# Tuning a nanobody against a DUF3562 protein

Our target is the DUF3562 domain-containing protein from Paraherbaspirillum soli.

Target sequence: MLNKALYTDSQDHLRHLHYIKLLAEELKRPVQEITPVYEEILMLLKEQAQIHDYLAIFVSRRVRLTFHKISQARSAGQDWRQLI

Starting nanobody, numbered sequentially along the chain: QVQLQESGGGLVQAGGSLRLSCAAAGRINSDGFVGWFRQAPGKEREFVGTMDWGDGDTYYADSVKGRFIISRDNAKNTVYLQMNSLKPEDTAVYYCAAERPTRSLLRIDFYWGQGTQVTVSS

A model of the two together, with the target as the first chain:
């Protein structure tokens, strides 16, 4: 699975899940909506980063910016992949 | 272009405190992070902590939480690392890093300082 390759181990997965849950609470959106955006950004940043232990923080900021842009869109169906 | 200069490193006894400074020359991106990494001899560079330059929120590696505090002085374009309850394991070269503006949210890049040595004796 794509998500299995994305996380180094179960502790890495749990760390990122913690941030996903915090984002869901902060942005008042379901975890199911946050997760695909978070994981796409994480996947792309992992390709270039040598140090991974700070990535959750940097990904979280980018997720917040993405959902801010989604909230400003006139259409609920706008593809978030074009906003990142 | 941003140039970063760390200062304040030195030798300190275990349990002691030290404050590092990182003075930036050039404009720090308010949309980015500014923070600290460290590298002990023979080890990979590791994250210490960072500040979101826009809102001032701080984030720390688990190994330093509760002991290290990041602050800033916007007028001096300077970020600080207050290191308390120092342990020999904190011995490293400490680097200041500022997130470089990128054309995409899908990239991370940094400007790096030259580093300052912190040595914690037992």

Every structure here, and every effect on binding, is a computational prediction rather than a measurement.

## The CDR3 loop and CDR1

We begin with L105I in the binder's CDR3. L105 rests against target R62 and L65, with a backbone hydrogen bond to R62. Versus the starting design, the variant is predicted to be about as good a binder. Isoleucine keeps R62 and trades target L65 for I84, apparently an even exchange. The start remains our reference, meaning the best design so far.

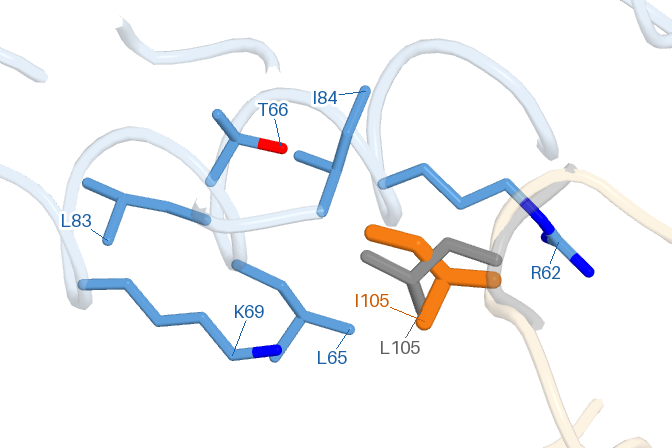
L105I beside target R62, L65 and I84, with the old side chain gray, the new one orange and target residues blue. Here and below, any dashes link polar atoms that lie close in one sampled model; the description keeps to bonds found in a majority of the models.

Next is G32L in CDR1, where the glycine only grazes target R61. This form is modelled to grip less tightly. Leucine makes no better contact, while binder R45 loses target I51 and binder R107 loses target Q48. Perhaps a side chain here disturbs how the binder sits.

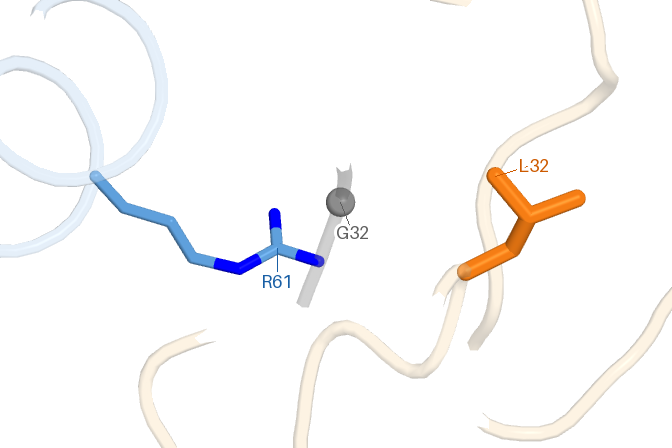
G32L near target R61, with the old binder laid onto the new pose.

Now take D31N/L106A. D31 has a backbone hydrogen bond to target R61, while L106 has one to target Q48 and lies against I41, L44 and I84. Relative to the reference, the pair makes a better predicted binder, so we carry both forward. N31 keeps its bond, and A106 packs only against target L44. Binder I108 gains target R62, and binder E99 loses target F58. These contacts don't explain the gain, and neither substitution can take sole credit.

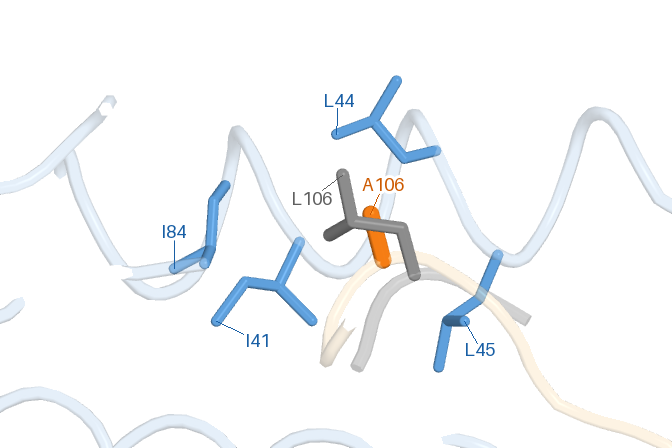
L106A among target I41, L44, L45 and I84.

## Around target F58, R61 and R62

F33V/F110L replaces two aromatic rings. F33 covers target I57, F58 and R61, and F110, in CDR3, meets target I51 and F58. With both applied, binding is expected to go down. V33 no longer reaches target I57, and L110 has no steady partner. Thinner hydrophobic coverage may be responsible, though we can't say which position matters.

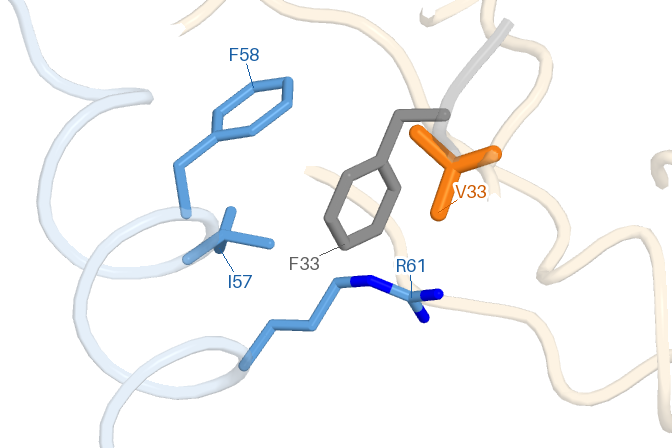
F33V facing target I57, F58 and R61.

In E99D/D109E, two CDR3 acids exchange lengths. E99 forms a salt bridge with target R62, whereas D109 has no lasting contact. The prediction is a looser binder. Neither new residue holds on to the target, which suggests that aspartate at 99 has the charge for the bridge but lacks the reach.

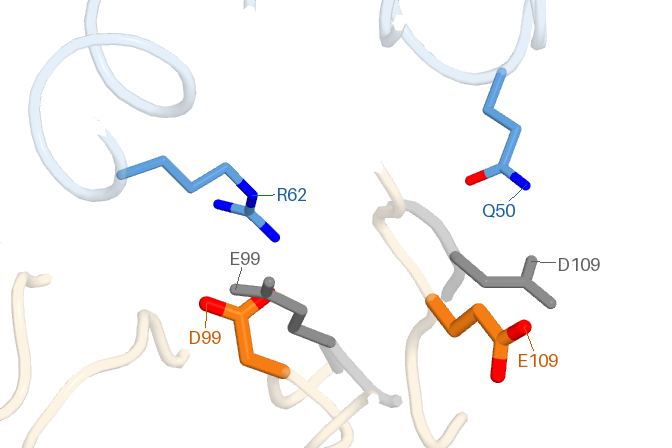
E99D/D109E with target Q50 and R62.

We move to CDR2 for T50Y/D52Q. T50 brushes target I57, and D52 makes a salt bridge with target R61. Versus the reference, this variant is computed to be the weaker binder. Y50 finds target F58, but neutral Q52 loses the bridge. That loss may outweigh the new packing, even though binder E99 now pairs with target R61.

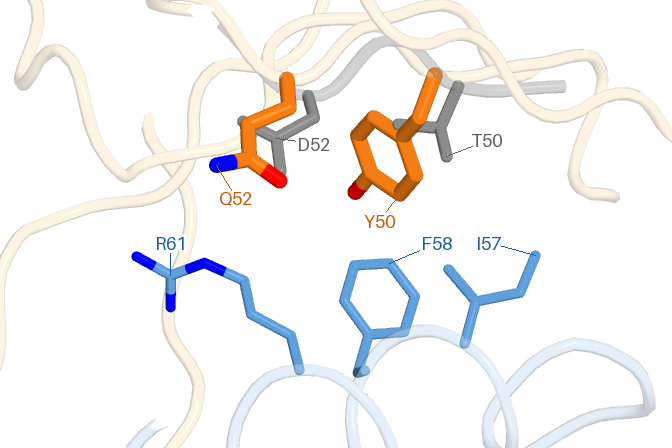
T50Y/D52Q beside target I57, F58 and R61.

Y59F removes a hydroxyl from the CDR2 ring that leans on target I57. This form is predicted to grip about as tightly, so the reference stands. F59 keeps the contact, suggesting that the ring does the work. A salt bridge also appears between binder D62 and target R15, without evident benefit.

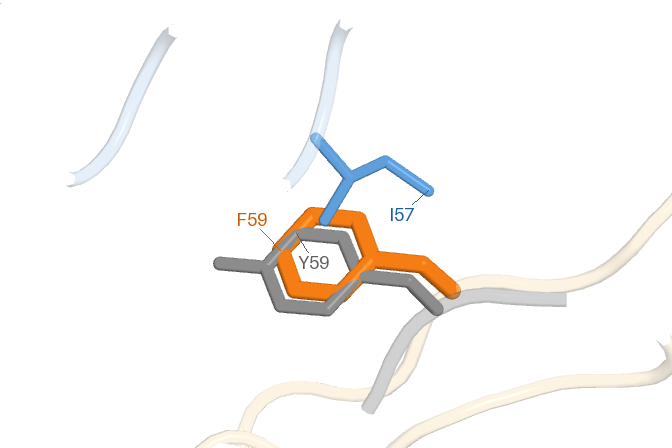
Y59F next to target I57.

## CDR3, its neighboring loops and the target's C-terminus

Back in CDR3, S104R replaces a serine that just skims I84, the target's last residue. Relative to the reference, we get a better predicted binder, and R104 is carried forward. Arginine packs against target I84, while binder L105 gives up packing on target R62, reaches K69 and forms a backbone-to-backbone hydrogen bond with L83. The long side chain may help settle the loop along the target's tail.

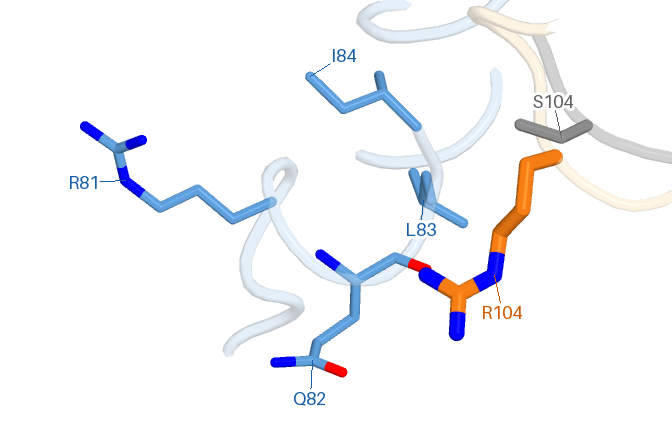
S104R alongside target R81, Q82, L83 and I84.

Consider N31E/R107I. N31 and R107 make backbone hydrogen bonds to target R61 and R62, respectively. With this pair, predicted binding stays roughly flat, and we keep the reference. E31 exchanges its bond for packing on target L65 and a salt bridge with K69. I107 retains its bond, as a backbone contact can when the side chain changes.

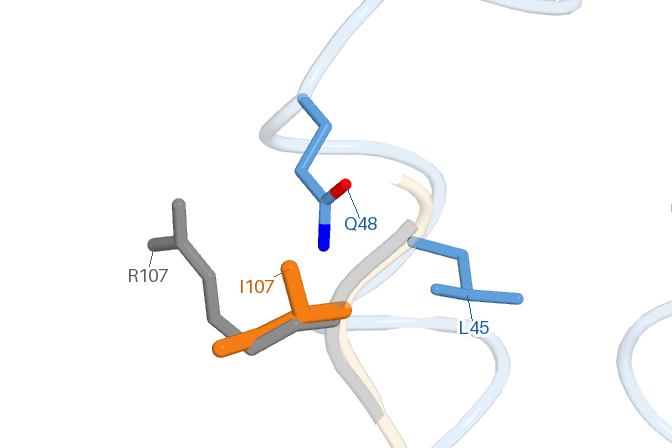
R107I near target L45 and Q48.

G32D/R107D puts acids at the glycine that grazes target R61 and the arginine bonded to target R62. The modelled result is a far looser binder. The pose shifts: D32 still hardly meets the target, D107 loses its bond, and binder R104 leaves target I84. Losing glycine's flexibility or reversing the charge at 107 could each unsettle a loop.

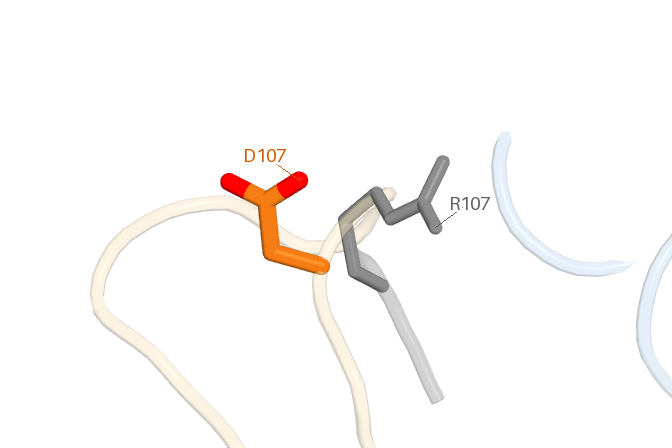
R107D, with the old binder laid onto the new pose and no target residue close enough to draw.

Our next trial is Y59M/R104L, at residues resting on target I57 and I84, respectively. Versus the reference, the variant is predicted to be much weaker. Both replacements keep those partners, so the local contacts don't explain it. The cost may be indirect, since binder D52 loses packing on target R61, and binder I108 on target Q50 and I51.

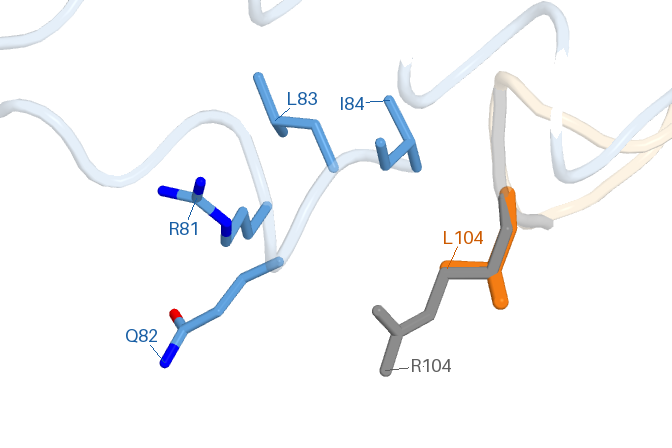
R104L alongside target R81, Q82, L83 and I84.

N31D/A106L restores two starting residues. N31 has its backbone bond to target R61, and A106 by now touches target I41, L44 and I84, with a backbone bond to Q48. This form is expected to grip far less tightly. D31 keeps its bond, but L106 loses target I41 and Q48, and framework F47 loses target D53 and F58. Alanine may let the loop sit closer, although the charge at 31 could also matter.

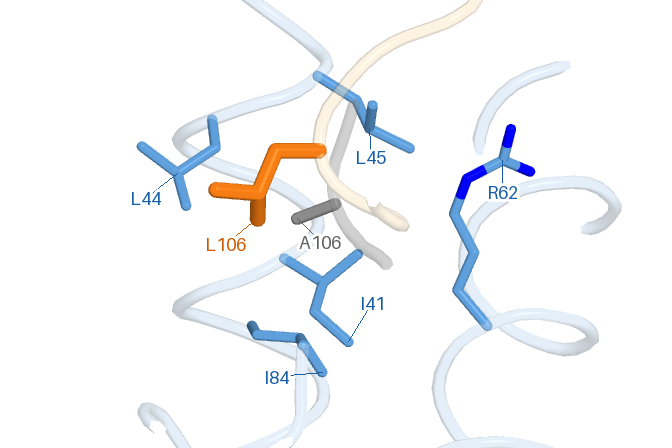
A106L among target I41, L44, L45, R62 and I84.

## Where CDR3 meets the target's helices and tail

L105A shortens a leucine that now touches target L65, T66, K69, L83 and I84, with backbone bonds to R62 and L83. Relative to the reference, it makes a poorer predicted binder. Alanine keeps the bond to target R62 but packs only against R62 and I84. It seems too short to span helix and tail.

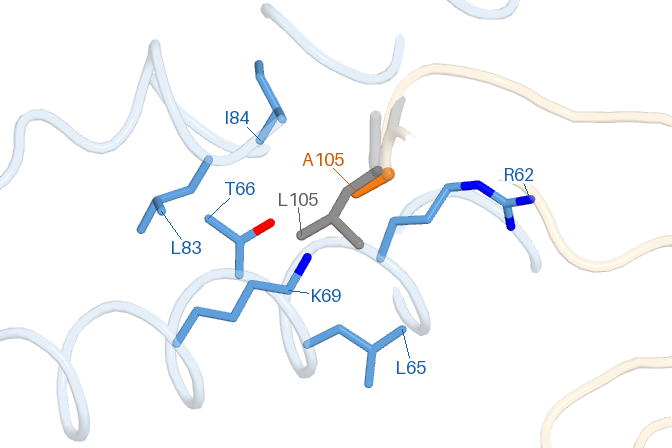
L105A with target R62, L65, T66, K69, L83 and I84.

L105G/D109E removes that same side chain and lengthens D109, which lightly brushes target Q50. With both applied, computed binding drops sharply. The pose shifts, G105 retains only its backbone bond to target R62, and E109 has no stable contact. The missing side chain is a plausible cause, given the alanine result, but E109 may contribute.

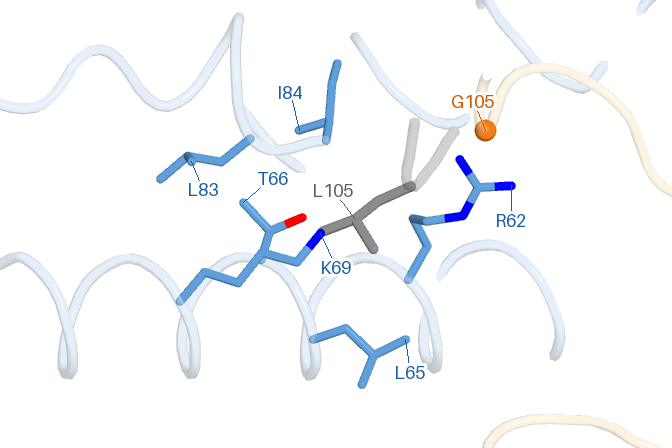
L105G with target R62, L65, T66, K69, L83 and I84.

R104L/A106Y changes the neighbors on either side. R104 lies on target I84, and A106 on target I41, L44 and I84, with its backbone bond to Q48. We get a much looser binder in the prediction. L104 has no steady contact, Y106 keeps only target L44 and I84, and binder L105 loses target K69 and its bond to L83. Crowding at 106, loss of the arginine, or both may displace the loop.

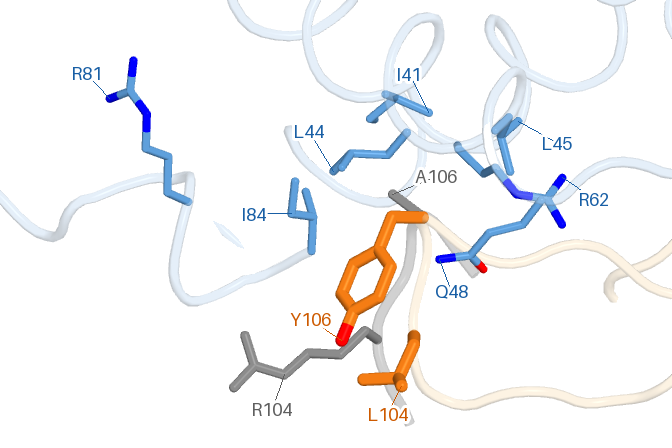
R104L/A106Y near target I41, L44, Q48, R81 and I84.

Then comes R104T/F110L, with R104 on target I84 and F110 on target I51 and F58. Versus the reference, this is modelled as the weaker binder. T104 only skims target I84, and L110 only skims target Y54. Binder L105 again loses target K69 and the L83 bond, consistent with R104 supporting its neighbor.

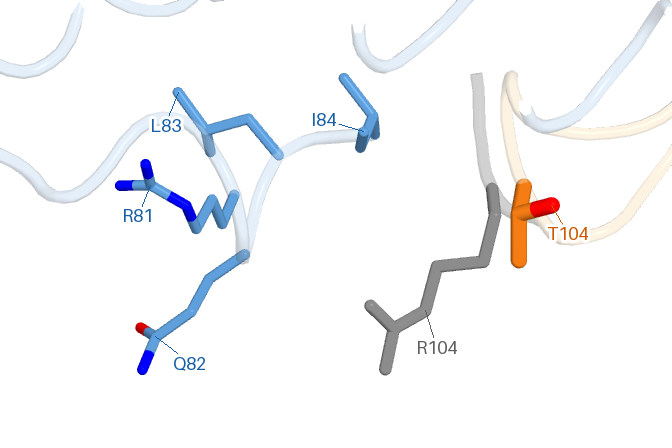
R104T alongside target R81, Q82, L83 and I84.

L105I/F110G reshapes the leucine between target L65 and the tail, and removes the ring touching target I51 and F58. This form is predicted to grip more tightly, and it becomes the reference. I105 keeps all of leucine's contacts and adds packing on target R62, while G110 has no steady partner. Binder N31 gains target L65, and binder R45 gains target I51. Glycine might let the loop settle differently, or isoleucine might fit better than it did in the starting design; the pair leaves this open.

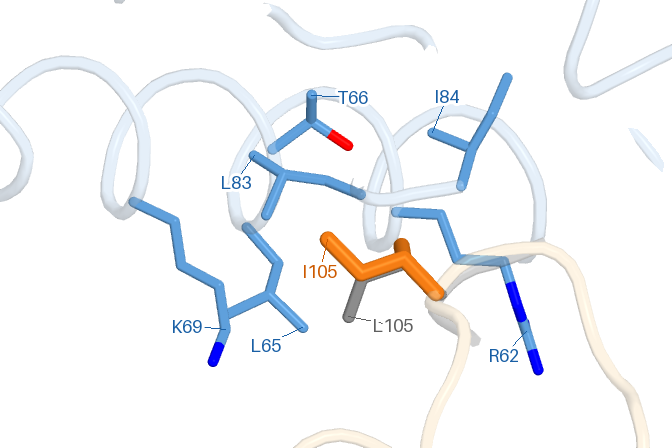
L105I with target R62, L65, T66, K69, L83 and I84.

I105D places an acid where isoleucine touches target R62, L65, T66, K69, L83 and I84. Relative to the reference, it makes a far poorer predicted binder. No reliable pose emerges, so we have no new contacts to read. Presumably a short, charged side chain cannot replace hydrophobic packing, even with basic residues nearby.

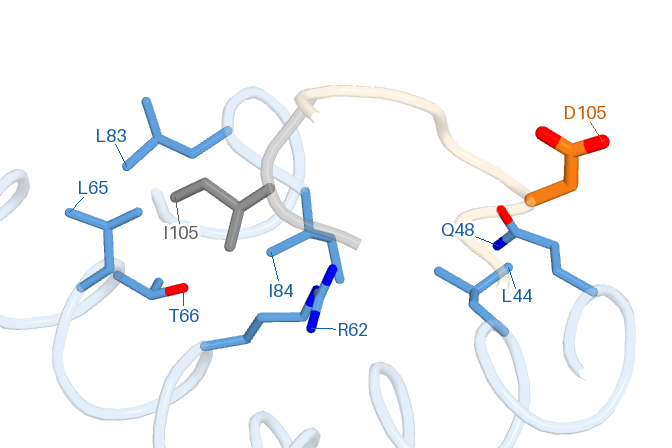
I105D laid onto the earlier design's pose, near target R62, L65, T66, L83 and I84.

In Y59F/I108V, Y59 rests on target I57, while I108 packs against target L45 and has a backbone bond to Q48. With these substitutions, binding is expected to fall. F59 keeps target I57 and adds Y54. V108 keeps its bond but packs on target Q48 instead of L45, and binder N31 loses its bond to target R61. Since Y59F alone was about neutral earlier, the shorter valine is the likelier cause.

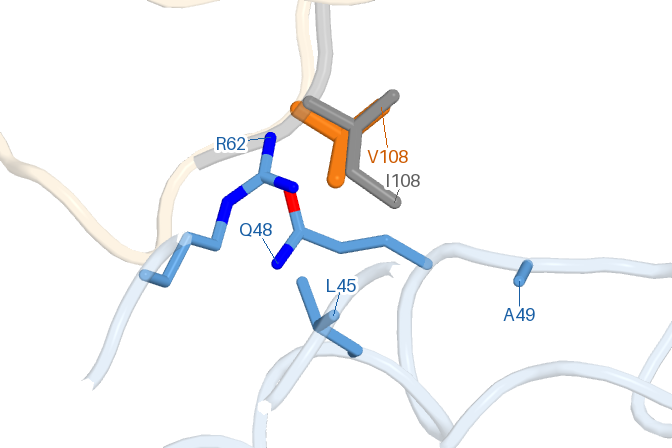
I108V near target L45, Q48, A49 and R62.

## The whole interface

The best design overall carries D31N/S104R/L105I/L106A/F110G. It is predicted to bind far better than the start, with a confidently modelled interface.

Its sequence: QVQLQESGGGLVQAGGSLRLSCAAAGRINSNGFVGWFRQAPGKEREFVGTMDWGDGDTYYADSVKGRFIISRDNAKNTVYLQMNSLKPEDTAVYYCAAERPTRRIARIDGYWGQGTQVTVSS

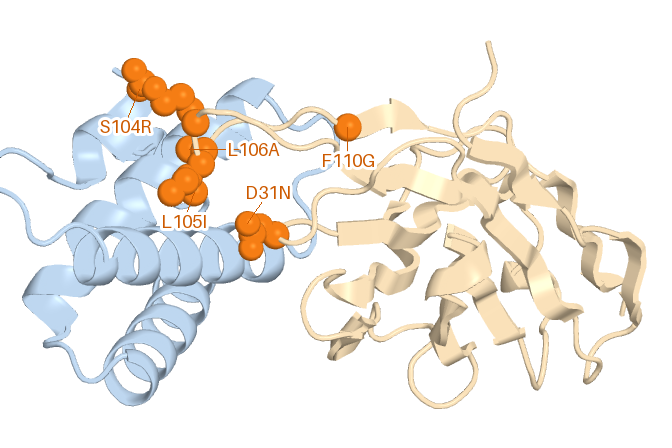
The final complex, with the target pale blue, the binder pale orange and side chains that differ from the start as orange spheres.

So what does this target want? The predictions favor a CDR3 that fits between its helices and its tail, with backbone hydrogen bonds to target Q48, R62, L83 and I84. On the binder, they favor arginine at 104, isoleucine or leucine at 105, and probably an isoleucine at 108 long enough to reach target L45. Small alanine at 106 is favored together with asparagine at 31. Position 110 can do without a ring, at least as glycine alongside I105.

Around that loop, the favored design covers target Y54, I57 and F58 with binder aromatics F33, F47 and Y59, and the hydroxyl at 59 appears dispensable. It answers the target's arginines with acids, pairing binder D52 with target R61 and binder E99 with target R62.

The predictions argue against a tiny or acidic residue at binder position 105, and against replacing G32. With less certainty, because those substitutions come in pairs, they also discourage bulk at 106, an acid at 107, giving up R104 or F33, and breaking either salt bridge.